Reworking an antibody against human DDX59

The target is the probable ATP-dependent RNA helicase DDX59 from humans.

Target sequence: NVRQIILWVEDPAKKKKLFEILNDKKLFKPPVLVFVDCKLGADLLSEAVQKITGLKSISIHSEKSQIERKNILKGLLEGDYEVVVSTGVLGRGLDLISVRLVVNFDMPSSMDEYVHQIGRVGRLGQNGTAITFINNNSKRLFWDIAKRVKPTGSILPPQLLNSP

Starting antibody Fv, numbered sequentially along each chain: VH: QVQLQESGPGLVKPSQTLSLTCTVSGYTFTDYWIHWVRQAPGQGLEWMGIINPSGGYTSYAQKFKDRLTISKDTSKNQVVLTMTNMDPVDTATYYCARLDFDFSGEYFDYWGHGTLVTVSS VL: DIVMTQTPLSLPVTPGEPASISCRASQSVRSYLAWYQQKPGQAPRLLIYDASNRATGIPPRFSGSGYGTDFTLTINNIESEDAAYYFCQQRSDYPLTFGEGTKVEIK

Predicted complex (target, then binder):
Amino acid sequence: NVRQIILWVEDPAKKKKLFEILNDKKLFKPPVLVFVDCKLGADLLSEAVQKITGLKSISIHSEKSQIERKNILKGLLEGDYEVVVSTGVLGRGLDLISVRLVVNFDMPSSMDEYVHQIGRVGRLGQNGTAITFINNNSKRLFWDIAKRVKPTGSILPPQLLNSP
Amino acid sequence: QVQLQESGPGLVKPSQTLSLTCTVSGYTFTDYWIHWVRQAPGQGLEWMGIINPSGGYTSYAQKFKDRLTISKDTSKNQVVLTMTNMDPVDTATYYCARLDFDFSGEYFDYWGHGTLVTVSS
Amino acid sequence: DIVMTQTPLSLPVTPGEPASISCRASQSVRSYLAWYQQKPGQAPRLLIYDASNRATGIPPRFSGSGYGTDFTLTINNIESEDAAYYFCQQRSDYPLTFGEGTKVEIK
């Protein structure tokens, strides 16, 4: 019930790839949750999304108050935001959020977190998509990613499969 | 040519309010975030806070949160640091710096020359 | 706050020789670390961003390495103009924090 797409994207190309995904009518299905691995990065990326694509976007991370985080997630579900850019630490309320598209802009540091993040997709009987950007920075997880994703039938990047 | 210029008083008395201005040129003011960093004499650098000039969003280090305000004046291409209740320990050179973010990354590529603020009676 | 610890704090160097400066974070900052050079009376100058990427215009004798908590700035073929104050900075978590700095001096 979750389509897992793994894309090989070098760090300098990640923003452009994200904008292509958000502009792609086949892939973009709001609401969208984008995961990054640093708080400043979340703040900057959410602004870039809004400026480049015109989509309503905001960041969420632990520097925002718990009340703010709750209101942002409510707004995502109610359509006030089309895209939320988040770090992996979102608090307990996030476990209840279900979205149509997840983008792991940065690959999580563990497979447990990967599973948690993609678990935000597809809960309402809808098919959902999780897209994950990967490159050599996540080399330690390549085996685990291949083991989890390959049985789903998704095509894995050759750069991941050919890594020693 | 990208330039950032700090300006303000060089001397402030204890308990007074400091106001410093960072004036930018050579690029579109609202496209880049600005942060403030200070350096006490003979000491290292200390991050104070950051502002997005486009919407005015700010984040401050906890140490300064109760007395620091960073604001902007888009018509003048300026970011303003205001800090209340100055104390001699706040004596430092204050810098503004631009946070560049492009397709390849995020980094602080342009800094002002700094302005020394001495807090003394 | 993430504490950035630099060693050494003072580094005398001989021109033509390599030098290394260490930066250790109190928790992982992944690759979100920058190195700056600051000469007396001047603004800091960005050397390295995201641990290993040279900024535009920075000579190839400057290189950065590391991931997580341990980072190194290496200056190969020290030149006399490299005498300066060097510091690291993490941008992984707010507040952004800096190392104490390393003063590089020509012997």

All structures and binding changes described here are computed predictions, not laboratory measurements.

The first step combines heavy-chain F103Y with light-chain R30S and Y32R. Phe103, in CDR-H3, rests against target Lys15, Lys16 and Phe19. In CDR-L1, Arg30 forms a salt bridge with target Asp37, while Tyr32 hydrogen-bonds to that aspartate and touches target Cys38. With these replacements built in, the antibody is predicted to be an essentially unchanged partner, so the starting design stays. Tyr103 lies against target Ala48 and Ile52 instead, Ser30 hydrogen-bonds to target Asp37, and Arg32 pairs with target Asp37 and Asp106. Heavy-chain Glu106 loses its salt bridge to target Lys15, so gains and losses may cancel.

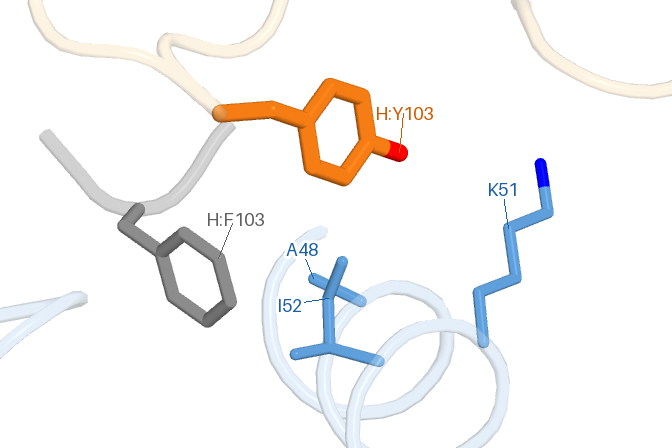
Heavy-chain F103Y near target Ala48, Lys51 and Ile52, with the old binder overlaid on the new pose, the old side chain gray, the new one orange and target residues blue. The close-ups each come from a single predicted structure, whose polar contacts are dashed; the text follows the consensus of the predictions, so the two can differ.

The next step makes only light-chain R30S and Y32R, replacing the same two partners of target Asp37. Compared with the starting design, the pair produces equivalent predicted binding and is set aside. Arg32 again bridges target Asp37 and Asp106, and heavy-chain Glu106 again lets go of target Lys15. Moving the positive charge this way seems merely to trade contacts.

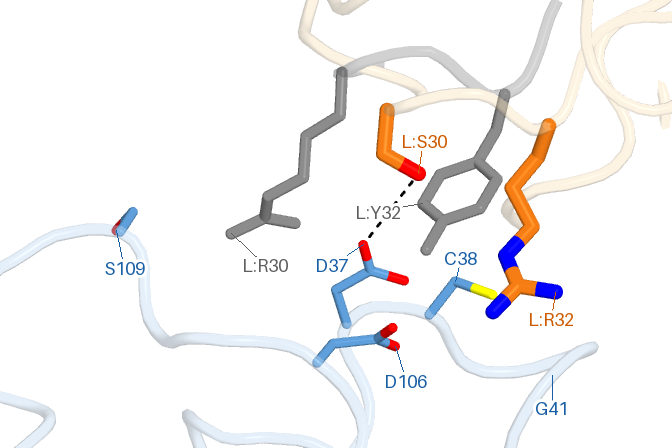
Light-chain Y32R and R30S with target Asp37, Cys38 and Asp106.

Light-chain R30S is now paired with S31R in the same loop. Arg30 binds target Asp37, whereas Ser31 has no lasting contact. The computed result is far tighter binding, and this becomes the best design so far. Ser30 keeps a hydrogen bond to target Asp37, and Arg31 forms salt bridges with target Asp11 and Asp106, despite the nearby positive charge of target Lys14. Light-chain Ser92 also gains a backbone hydrogen bond with target Lys39. Reaching more of this acidic patch probably helps, although the gain belongs to the two replacements together.

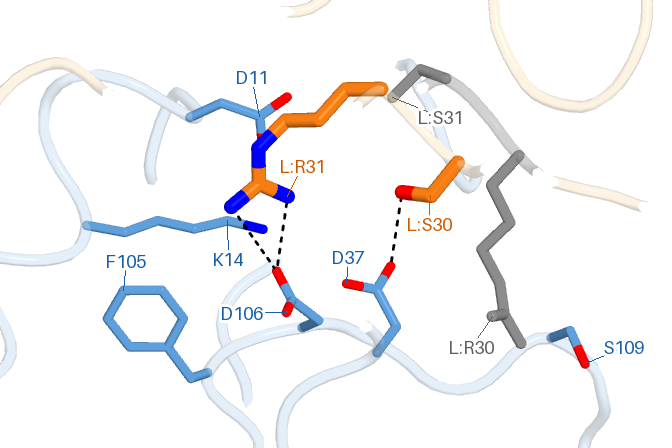
Light-chain S31R and R30S with target Asp11, Lys14, Asp37 and Asp106.

Heavy-chain W33M replaces a CDR-H1 tryptophan that covers target Leu40, Asp43 and Leu44 and hydrogen-bonds to target Glu47. With it, the modelled antibody grips the target less well, so Trp33 stays. Of those partners, methionine keeps only Asp43. It offers neither a broad ring for the leucines nor a hydrogen-bond donor for the glutamate, and new contacts elsewhere apparently cannot compensate.

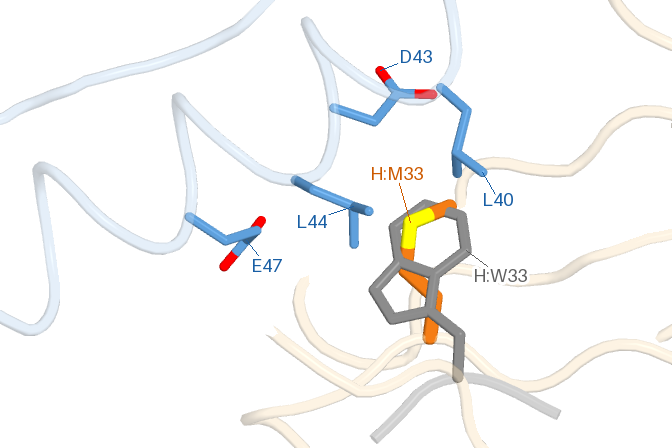
Heavy-chain W33M with target Leu40, Asp43, Leu44 and Glu47.

Heavy-chain F101W comes next, together with light-chain R31S. Phe101, in CDR-H3, touches target Leu44, and Arg31 bridges target Asp11 and Asp106. The predicted effect on binding is roughly neutral, and neither replacement is carried forward. Trp101 spreads across target Lys15, Leu44 and Ala48, while Ser31 manages only a hydrogen bond to target Asp11. The larger ring may make up for the lost salt bridges, but this step cannot separate the two effects.

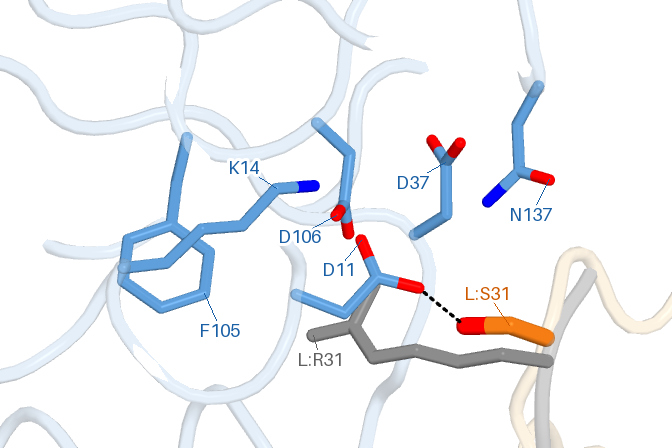
Light-chain R31S with target Asp11, Lys14, Asp37 and Asp106.

Light-chain R91Y alters a CDR-L3 arginine that only grazes target Cys38 and Leu40. The variant is predicted to be a poorer binder than the best design so far and is dropped. Tyr91 does settle against target Leu40, but heavy-chain Trp33 loses that same leucine, and heavy-chain Phe103 shifts from target Phe19 and Ile52 to Gly41 and Leu45. The new ring may win its contact by disturbing the heavy chain's fit.

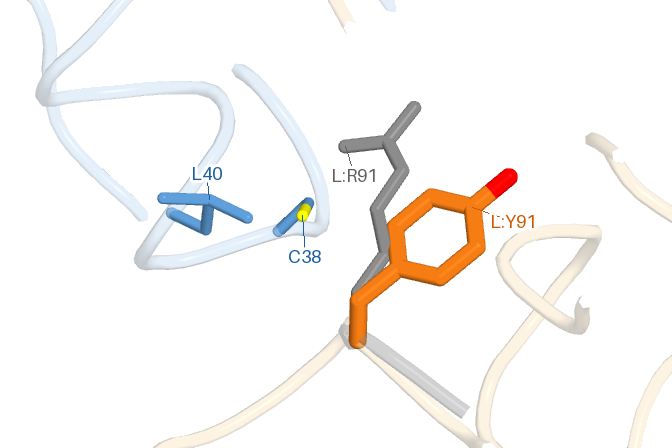
Light-chain R91Y with target Cys38 and Leu40.

Heavy-chain S104Y enlarges a CDR-H3 serine that sits against target Pro12. If this replacement is made, the target is expected to find the antibody a much looser partner, so Ser104 remains. The tyrosine merely brushes target Ile52. Heavy-chain Asp102 loses its backbone hydrogen bond to target Lys15, and heavy-chain Trp33 and Phe103 lose hydrophobic contacts. The loop probably needs a small residue here to sit properly.

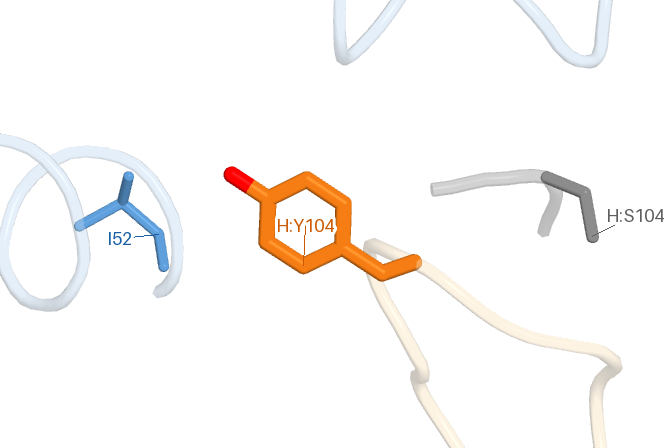
Heavy-chain S104Y near target Ile52, with the old binder overlaid on the new pose.

The following step joins heavy-chain E106Y to light-chain S28D. Glu106, in CDR-H3, pairs with target Lys15 and leans on target Leu44, while Ser28, in CDR-L1, has no regular partner. Relative to the best design so far, the combination produces far looser predicted binding and is discarded. Tyr106 retains the leucine contact but cannot form a salt bridge, and Asp28 hardly reaches target Ser109. Heavy-chain Leu99 and Phe103 also lose hydrophobic contacts. The missing charge pair is a plausible cause, though Asp28 may contribute.

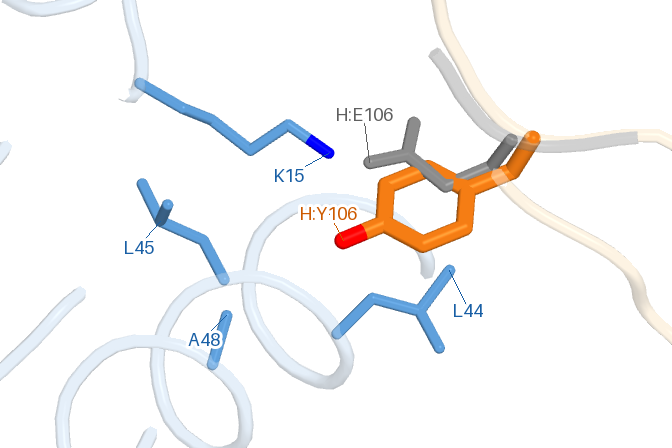
Heavy-chain E106Y with target Lys15, Leu44, Leu45 and Ala48.

Heavy-chain D100H changes a CDR-H3 aspartate that makes no consistent contact with the target. Computation gives slightly tighter binding, and His100 joins the best design so far. The histidine has no stable target partner either. Its neighbor Phe101 now reaches target Lys15 and Ala48, while heavy-chain Ser104 leaves target Pro12. The benefit is presumably indirect, perhaps through a small change in loop shape.

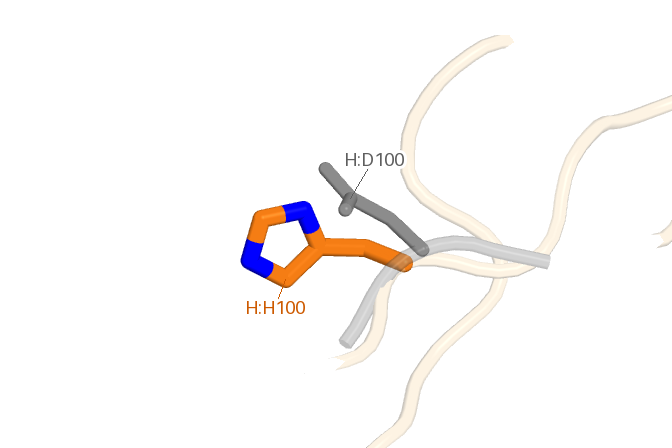
Heavy-chain D100H, with no target residue close enough to be drawn.

Heavy-chain H100Y and F101W are then tried with light-chain D50G, in CDR-L2. Of the old residues, only Phe101 engages the target, at Lys15, Leu44 and Ala48. With these replacements, the antibody is predicted to grip far worse, and none is kept. Trp101 touches the same residues as the phenylalanine, and Tyr100 and Gly50 find no lasting partners. Heavy-chain Phe103 loses target Ile52, but the contacts do not explain so large a decline.

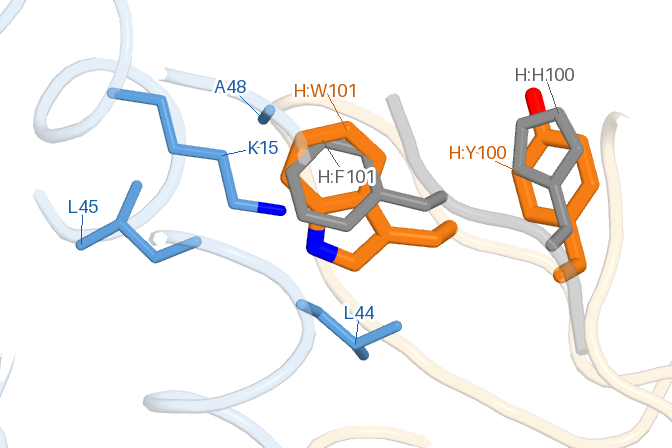
Heavy-chain F101W and H100Y with target Lys15, Leu44, Leu45 and Ala48.

Another step groups heavy-chain F101W, G105D and E106Y within CDR-H3. Phe101 lies across target Lys15, Leu44 and Ala48, Gly105 just skims the lysine, and Glu106 forms a salt bridge with it. The modelled effect on binding is strongly unfavorable, so the design stays as it is. Trp101 keeps only target Ala48. Tyr106 lies against target Lys15 and Leu44, and Asp105 scarcely meets the lysine. The relocated negative charge thus fails to restore the salt bridge, and losing glycine may also strain the loop.

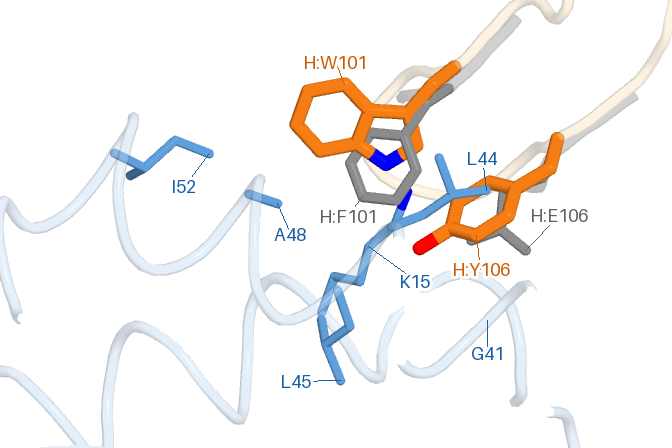
Heavy-chain F101W and E106Y with target Lys15, Leu44, Ala48 and Ile52.

Heavy-chain Y57H and E106F are next combined with light-chain S30R. Tyr57, in CDR-H2, lightly touches target Asp43, His61 and Glu63. Glu106 holds target Lys15, and Ser30 hydrogen-bonds to target Asp37. This variant is expected to be a poorer binder than the best design so far and is not adopted. His57 only brushes target Asp43, Phe106 meets target Cys38, Leu40 and Leu44, and Arg30 regains its salt bridge to target Asp37. Every step that removes heavy-chain Glu106 has fared worse, which suggests that its charge matters, although it has never been replaced alone.

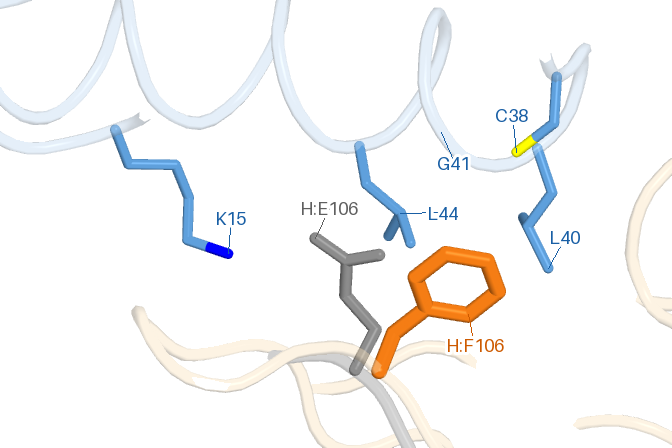
Heavy-chain E106F with target Lys15, Cys38, Leu40 and Leu44.

Heavy-chain Y57H is now paired with heavy-chain F101W. Tyr57 has only its glancing contacts, and Phe101 covers target Lys15, Leu44 and Ala48. With both built in, the antibody is predicted to be a slightly tighter partner and becomes the best design so far. His57 has no persistent contact, while Trp101 keeps the phenylalanine's partners and takes over target Ile52 from heavy-chain Phe103. Broader coverage by one ring may explain the gain, but neither replacement is tested alone, and the mixed results with Trp101 suggest that its surroundings matter.

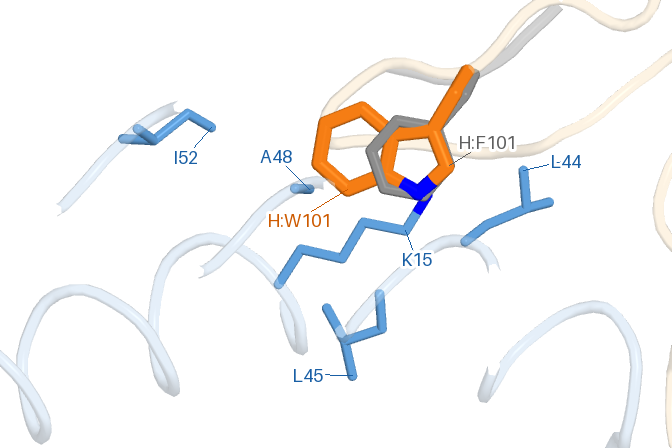
Heavy-chain F101W with target Lys15, Leu44, Ala48 and Ile52.

Light-chain S30R is then made by itself, replacing the serine that hydrogen-bonds to target Asp37. Against the best design so far, it produces about equivalent computed binding, so Ser30 stays. Arg30 forms a salt bridge with that aspartate and heavy-chain Phe103 regains target Ile52, but light-chain Tyr32 loses a hydrogen bond to target Asp106. Either residue seems acceptable here, which hints that S31R supplies most of the earlier gain in this loop.

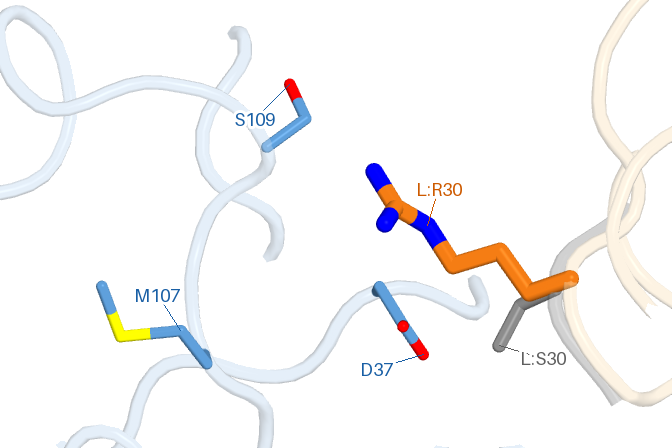
Light-chain S30R with target Asp37, Met107 and Ser109.

The best design overall carries heavy-chain Y57H, D100H and F101W with light-chain R30S and S31R. It is predicted to bind far better than the starting antibody, and its interface is modelled with confidence.

Final sequence: VH: QVQLQESGPGLVKPSQTLSLTCTVSGYTFTDYWIHWVRQAPGQGLEWMGIINPSGGHTSYAQKFKDRLTISKDTSKNQVVLTMTNMDPVDTATYYCARLHWDFSGEYFDYWGHGTLVTVSS VL: DIVMTQTPLSLPVTPGEPASISCRASQSVSRYLAWYQQKPGQAPRLLIYDASNRATGIPPRFSGSGYGTDFTLTINNIESEDAAYYFCQQRSDYPLTFGEGTKVEIK

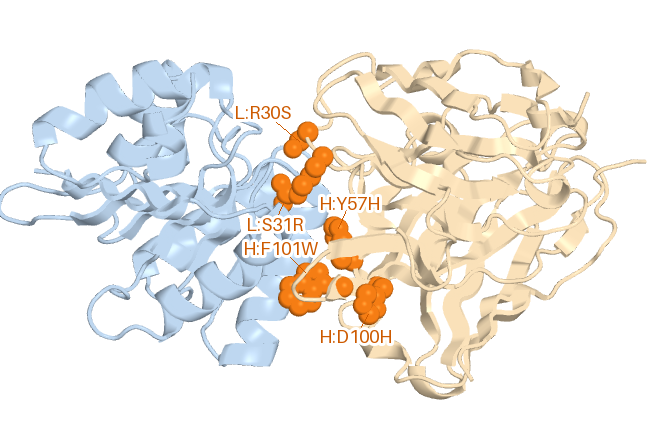
The whole final complex, with the target pale blue, the antibody pale orange and side chains that differ from the start as orange spheres.

On the target's helical surface, the predictions favor large hydrophobic side chains from the heavy chain. Trp33 and Leu99 cover target Leu40 and Leu44, an aromatic ring at position 101 spans target Lys15, Leu44 and Ala48, and Phe103 meets target Phe19. Polar heavy-chain contacts frame this patch: Trp33 and Asn52 hydrogen-bond to target Glu47, while Glu106 and the CDR-H3 backbone hold target Lys15. Histidine is slightly preferred to aspartate at heavy-chain position 100.

From the light chain, the predictions favor positive charge and hydrogen-bond donors facing target Asp11, Asp37 and Asp106, supplied by Arg31, Tyr32 and either serine or arginine at position 30. Light-chain Asp93 complements target Lys39, and light-chain Tyr94 covers target Leu40 while hydrogen-bonding to target Asp43.

The predictions discourage trading heavy-chain Trp33 for methionine, placing tyrosine at heavy-chain position 104 or light-chain position 91, and combinations that exchange heavy-chain Glu106 for an aromatic residue. Heavy-chain H100Y and F101W together with light-chain D50G also fare poorly. Added bulk appears useful only where it extends an existing hydrophobic contact and leaves the surrounding charge pairs and loop shape intact.